# Editing a minibinder against a bacterial BD-FAE-like domain-containing protein

The binder covered a largely nonpolar surface of its target, a bacterial BD-FAE-like domain-containing protein, where a β-strand ran between helical patches.

Target sequence: MSYDIKVEDVEYIRHAGAPLLARLYRPQGTGPFPIMVELHGGAWCRSDRLADKVIHEPLARSGVIVAAPDWRQPPVAPYPASFQDIHYAIRWLKARANDLGSRPDMVGSMGN

Starting binder, 78 residues: GEDEELEILELMLELLEKFYEESENNDSDAEVFREFMEEFSDKFSEYKDKDGFKIFFGFFPDDDDDEEIEKFLKKFFN

Computed backbone of the complex, before any changes:
Amino acid sequence: MSYDIKVEDVEYIRHAGAPLLARLYRPQGTGPFPIMVELHGGAWCRSDRLADKVIHEPLARSGVIVAAPDWRQPPVAPYPASFQDIHYAIRWLKARANDLGSRPDMVGSMGN
Amino acid sequence: GEDEELEILELMLELLEKFYEESENNDSDAEVFREFMEEFSDKFSEYKDKDGFKIFFGFFPDDDDDEEIEKFLKKFFN
């Protein structure tokens, strides 16, 4: 099955007035669709258009909500800020899973 | 590189097809998704030694997943 997709940036947390965004690749159609949190070393929301087309969009067209969060990195903030932000992003997505066309028990993650 | 990413995508799409076939005949999508994540993790381990390429997977089905999320993230940041 191939789905139309909608790509949007959402704020999942704010630190001292600075927002962190997650890019959502949302299949359009009857769900529920699983959520896959994609952690690729770097800020997916800003720069890697090839990764958008090679991984995120094809996966979303196959019926997976792909979430690619940004997180704080040095020099903005030292570890464990990155760990904390990603942990929060996963919890944030689980809390909104039903509204996103998923379920809280269908959330996973991958990263390299 | 780009070739490894395409191989990963191809594997993911193959396993997603199986996931949706099984979900049609199952009352618990979470358990089917768990099996999908496990099967994907097992299949991908065959690519582990290819130029030091590593991918880590996590599955968070419970209301209180903090320990499992932390285990996954410790692997990712190691």

The binder's strand paired with the backbone of target Ser109 and Gly111. Its first two helices lay over target Pro34, Met36, Leu59, Val64 and Met110, while its third followed target Phe83, Ile86, His87 and Ile90. All structures here were modelled, and their binding outcomes were computed rather than measured. Edits always refer to the binder.

1. F56H, F57V and F60Y together gave a predicted gain over the starting design. In the binder's strand, His56 kept the backbone hydrogen bond to target Gly111, while Val57 only grazed target Met110, against which binder Phe40 now packed. In the following loop, Tyr60 retained the phenylalanine's contacts and added packing on target Val107 and a hydrogen bond to Ser109. No edit could be credited alone, and all three entered the running best.

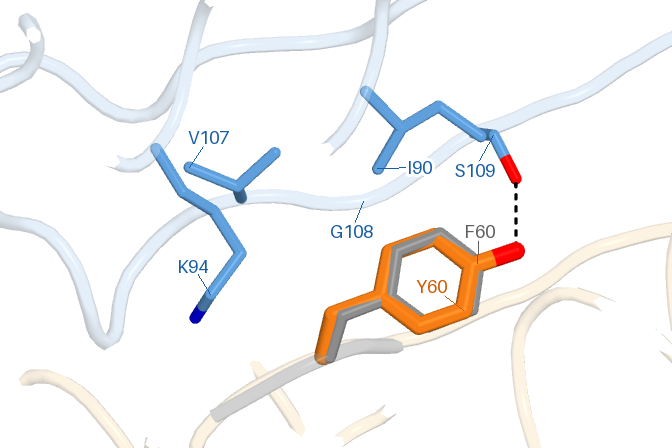
F60Y beside target Ile90, Lys94 and Val107 to Ser109, with the old side chain gray, the new one orange and target residues blue. Here and below, any dashes link polar atoms that lie close in one sampled model; the text counts only contacts that most of the models share.

2. F33I, F59M and L73K brought a large predicted loss and were dropped. Binder Phe33 in helix 2 had rested on target Pro34, Met106 and Val107, and binder Leu73 in helix 3 on target Phe83, Ile86 and His87; the strand's Phe59 had made little contact. The variant could not be placed reliably, so poorer nonpolar packing was only a possible explanation.

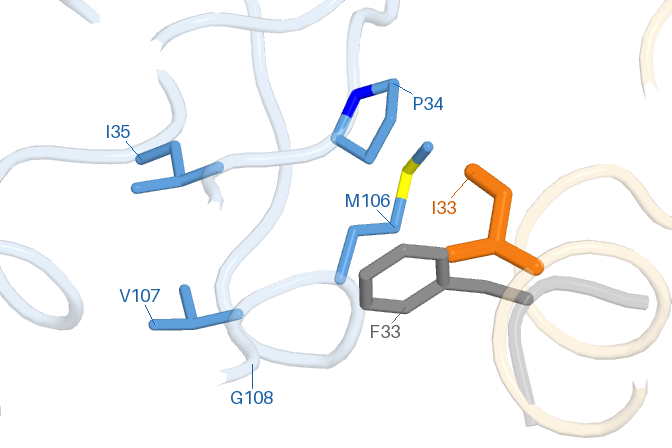
F33I with target Pro34, Ile35, Met106, Val107 and Gly108.

3. With L9Y, M12F and L73Y, predicted binding was weaker. In binder helix 1, Tyr9 left target Pro58 and hydrogen-bonded to Glu38, while Phe12 additionally reached target Met36. Binder Tyr73 bonded to target Ser82 but stopped packing on His87, as did binder Asp66 and Glu70. The bulkier rings may have shifted helix 3, and none was kept.

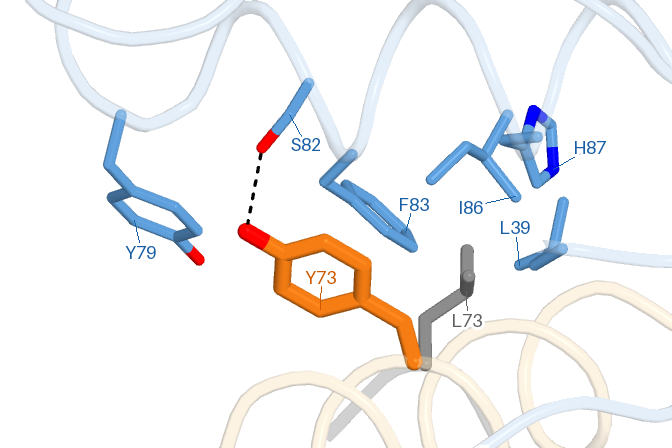
L73Y among target Tyr79, Ser82, Phe83, Ile86 and His87.

4. F33M, H56L and F72H left predicted binding about the same. Binder Met33 still covered target Pro34 and Met106, though not Val107, and binder Leu56 preserved the strand pairing, which runs through the backbone. In helix 3, His72 traded packing on target Leu39, Ser109 and Met110 for a hydrogen bond to Ser109, perhaps an even exchange. The running best stood.

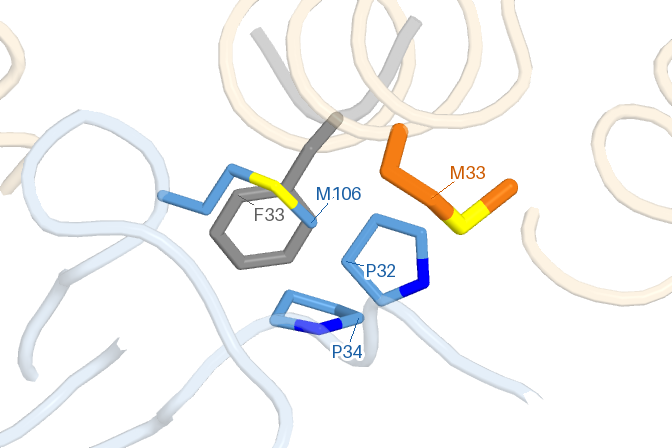
F33M near target Pro32, Pro34 and Met106, with the old binder laid onto the new pose.

5. F40H alone was predicted to impair binding and was discarded. Phe40 in binder helix 2 had leaned on target Met110, whereas histidine found no stable contact. The smaller, more polar ring was probably a poorer partner for the nonpolar methionine.

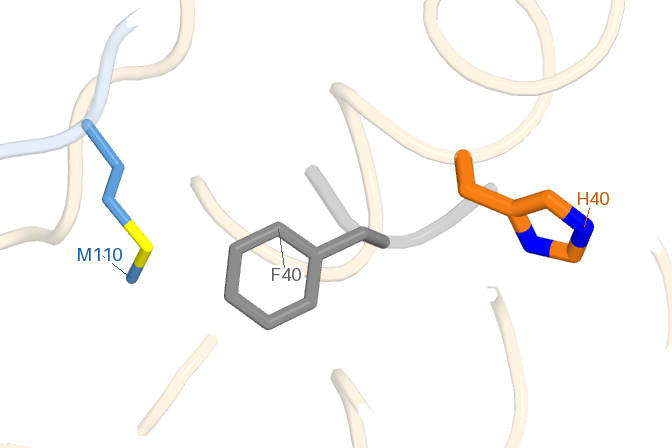
F40H beside target Met110.

6. P61I, F72I and L73R produced a large predicted loss. Ile61 in the binder's loop gained packing on target Ile90 and backbone bonds to Lys94 and Val107. In helix 3, however, Ile72 retained only target Leu39, and Arg73 only target Phe83. A smaller side chain next to a charged one plausibly left this nonpolar patch poorly covered, though the effects were not separated. The edits were dropped.

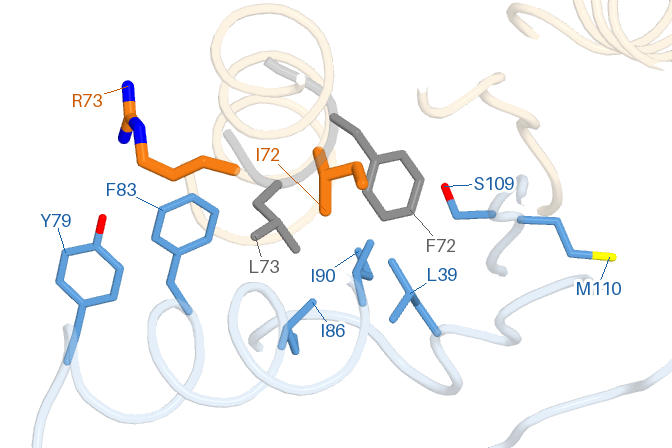
F72I and L73R with target Leu39, Phe83, Ile86, Ser109 and Met110.

7. F77M made no appreciable difference to predicted binding and was not kept. At the end of binder helix 3, methionine held on to target Ser82 and Ile86 but gave up Tyr79 and Phe83. A flexible nonpolar side chain apparently sufficed there.

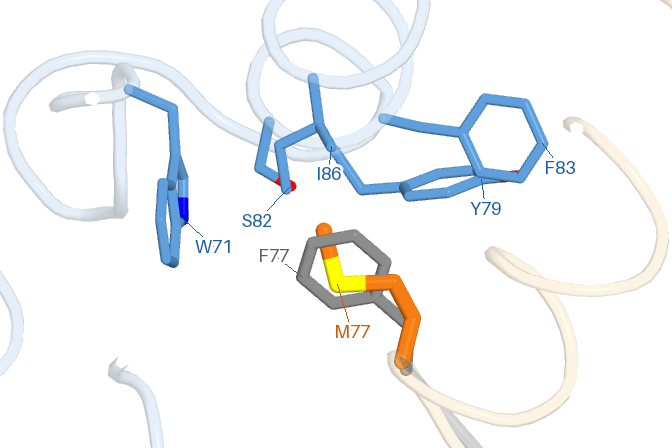
F77M near target Tyr79, Ser82, Phe83 and Ile86.

8. L16V was predicted to improve binding and joined the running best. In binder helix 1, leucine had touched target Val64; valine touched Ser62 as well. Binder Phe19 also reached target Met106, and binder Phe40 reached target Met36, although contacts with target Trp44 and Asn112 were lost. The shorter side chain may have let the first two helices settle closer.

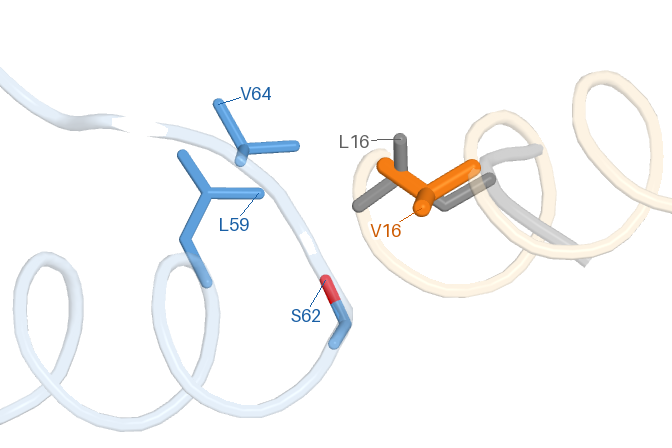
L16V with target Leu59, Ser62 and Val64.

9. After P61V, predicted binding was essentially unchanged. Like proline, valine in this binder loop only brushed target Lys94 and Asp105, suggesting that neither side chain contributed much to the interface. Proline stayed.

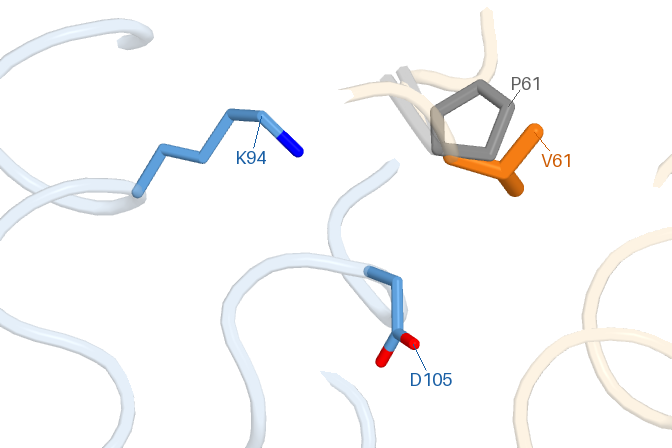
P61V beside target Lys94 and Asp105.

10. Y20F, I55Q and G58L made predicted binding far weaker and were discarded. Lacking a hydroxyl, Phe20 in binder helix 1 lost the hydrogen bond to the backbone of target Gly63, though it gained packing on target Phe33. The binder's loop residue Gln55 bonded to the backbone of target Asn112, and binder Leu58 kept the strand pairing with target Ser109. The missing bond or crowding where glycine had been could have been responsible, but the contacts did not readily explain so large a loss.

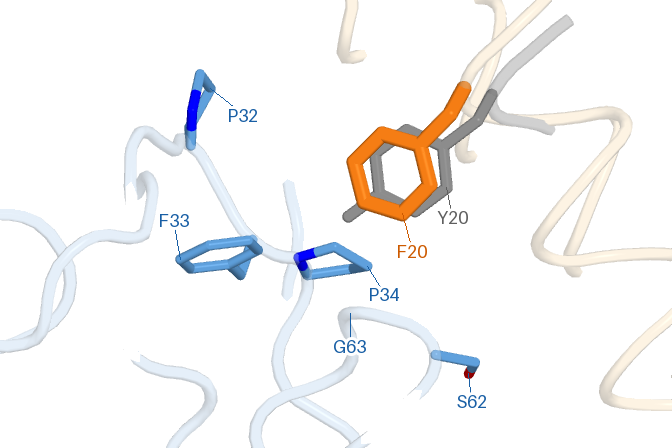
Y20F with target Pro32, Phe33, Pro34, Ser62 and Gly63.

11. V16L, Y60F and F77L resulted in a predicted loss. Binder Leu16 lost target Ser62, and the contacts that binder Phe19 and Phe40 had gained in variant 8 disappeared. Binder Phe60 lost the hydrogen bond to target Ser109, and binder Leu77 fell short of target Tyr79. Undoing L16V was a likely contributor, given its earlier effect alone. The running best was retained.

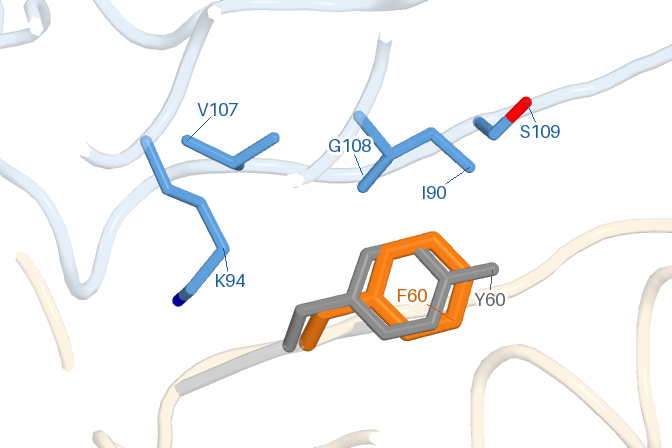
Y60F beside target Ile90, Lys94 and Val107 to Ser109.

12. With F53E, Y60F and L73E, predicted binding held about level, and none was carried forward. Binder loop position 53 lost only a glancing contact with target Asn112. Binder Phe60 kept its packing and backbone bonds, suggesting that the tyrosine hydroxyl was dispensable here. Binder Glu73 left target Ile86 but stayed against Phe83 and His87, hydrogen-bonding to the latter's backbone. With target Arg91 nearby, a negative charge may have suited this position better than lysine or arginine.

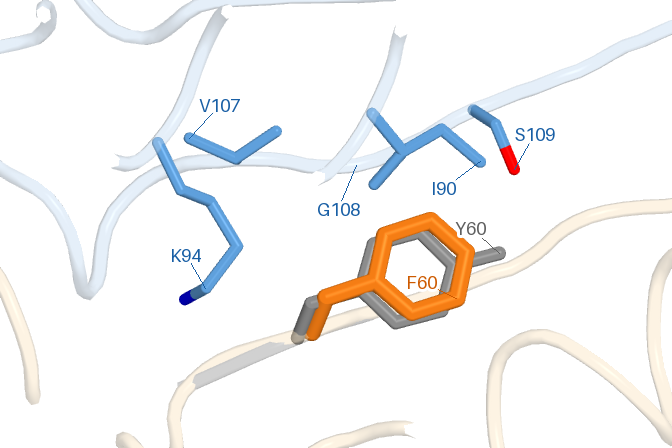
Y60F with target Ile90, Lys94, Val107, Gly108 and Ser109.

13. G1S, L6K and F44M yielded a predicted gain, and the variant became the running best. None of the new residues, at the binder's N-terminus and in helices 1 and 2, contacted the target steadily, and Lys6 gave up leucine's packing on target Val54. Elsewhere, binder Ile55 regained target Asn112 and binder Phe40 lost target Met36. These contacts did not explain the gain.

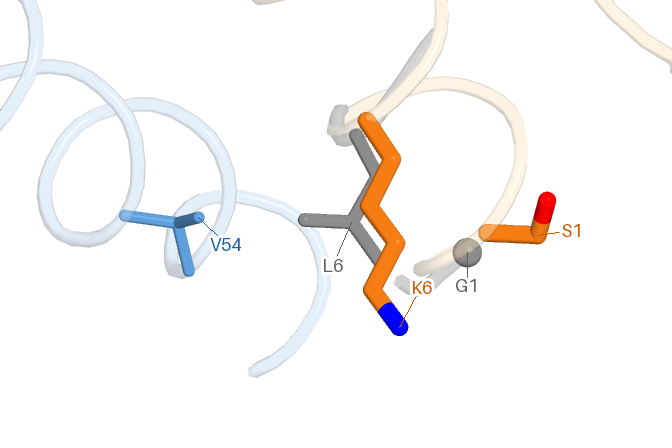
L6K and G1S with target Val54.

14. E5M, K74N and F77L had little net effect on predicted binding and were not kept. Glu5 in binder helix 1 had skimmed target Val54 and Ile55, whereas methionine packed against target His40, Leu50, Ala51 and Val54. In helix 3, Asn74 remained marginal, Leu77 lost target Tyr79, and packing on target His87 thinned. Opposing effects could have cancelled, or each could have been small.

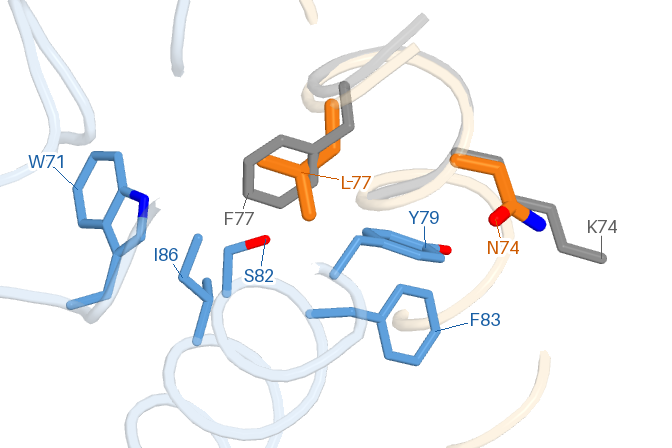
F77L and K74N near target Tyr79, Ser82, Phe83 and Ile86.

15. F77L by itself was predicted to leave binding about the same. Binder Leu77 kept target Ser82 and Phe83 but lost Tyr79 and Ile86, while binder Phe76 picked up target Ile86, possibly compensating. As in variant 7, the ring seemed optional, but Phe77 stayed.

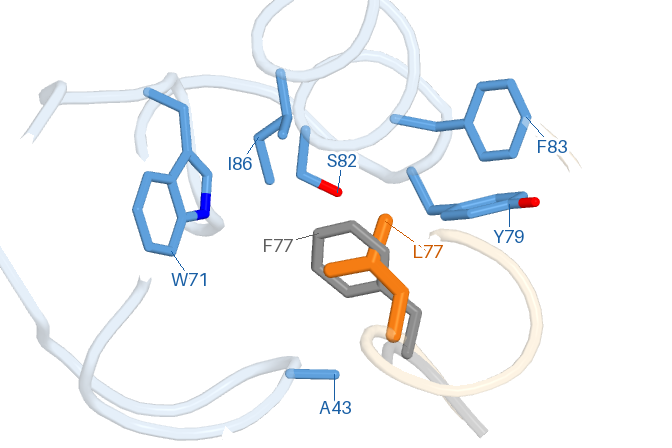
F77L among target Trp71, Tyr79, Ser82, Phe83 and Ile86.

16. E5M alone gave neither a predicted gain nor a loss and was not adopted. Binder Met5 spread across target Trp44, Leu50, Ala51, Val54 and Ile55, a mostly nonpolar patch that glutamate had hardly reached. Why the added packing brought no benefit was unclear.

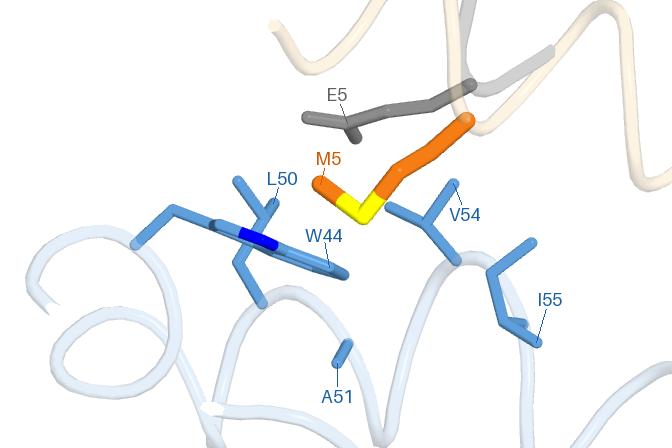
E5M with target Trp44, Leu50, Ala51, Val54 and Ile55.

The overall best was variant 13, carrying G1S, L6K, L16V, F44M, F56H, F57V and F60Y. Its predicted binding was far stronger than the starting design's, and its interface was modelled with confidence.

Final binder: SEDEEKEILELMLELVEKFYEESENNDSDAEVFREFMEEFSDKMSEYKDKDGFKIHVGFYPDDDDDEEIEKFLKKFFN

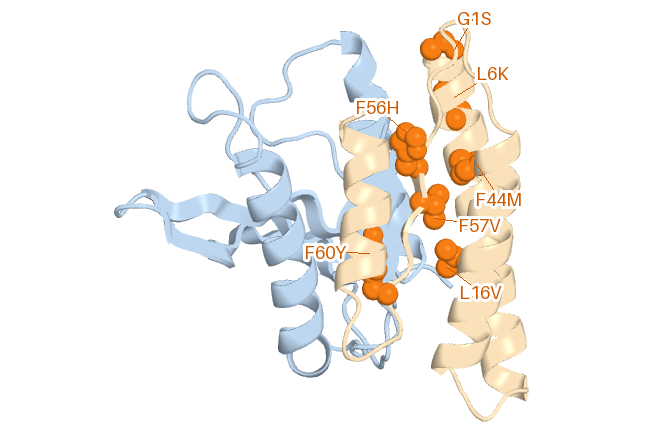
The final complex, with the target pale blue, the binder pale orange and side chains that differ from the start as orange spheres.

The predictions favored a binder that paired with the target's strand through the backbone of positions 56, 58 and 60, with nonpolar packing on either side. The clearest preferences, each isolated by a single edit, were valine over leucine at 16, against target Ser62 and Val64, and phenylalanine over histidine at 40, against target Met110. The favored design also had an aromatic ring at 60 beside target Ile90, Tyr20 bonded to target Gly63, and nonpolar side chains at 33, 72, 73 and 76. Binder Asp65 and Asp66 formed salt bridges with target Lys94 and Arg91, but were never varied. Position 77 accepted phenylalanine, methionine or leucine, and extra packing from position 5 offered no predicted advantage.

On the less certain evidence of combined edits, the predictions favored avoiding lysine, arginine or tyrosine at binder position 73, although glutamate was tolerated, and keeping both the hydroxyl at 20 and the small glycine at 58.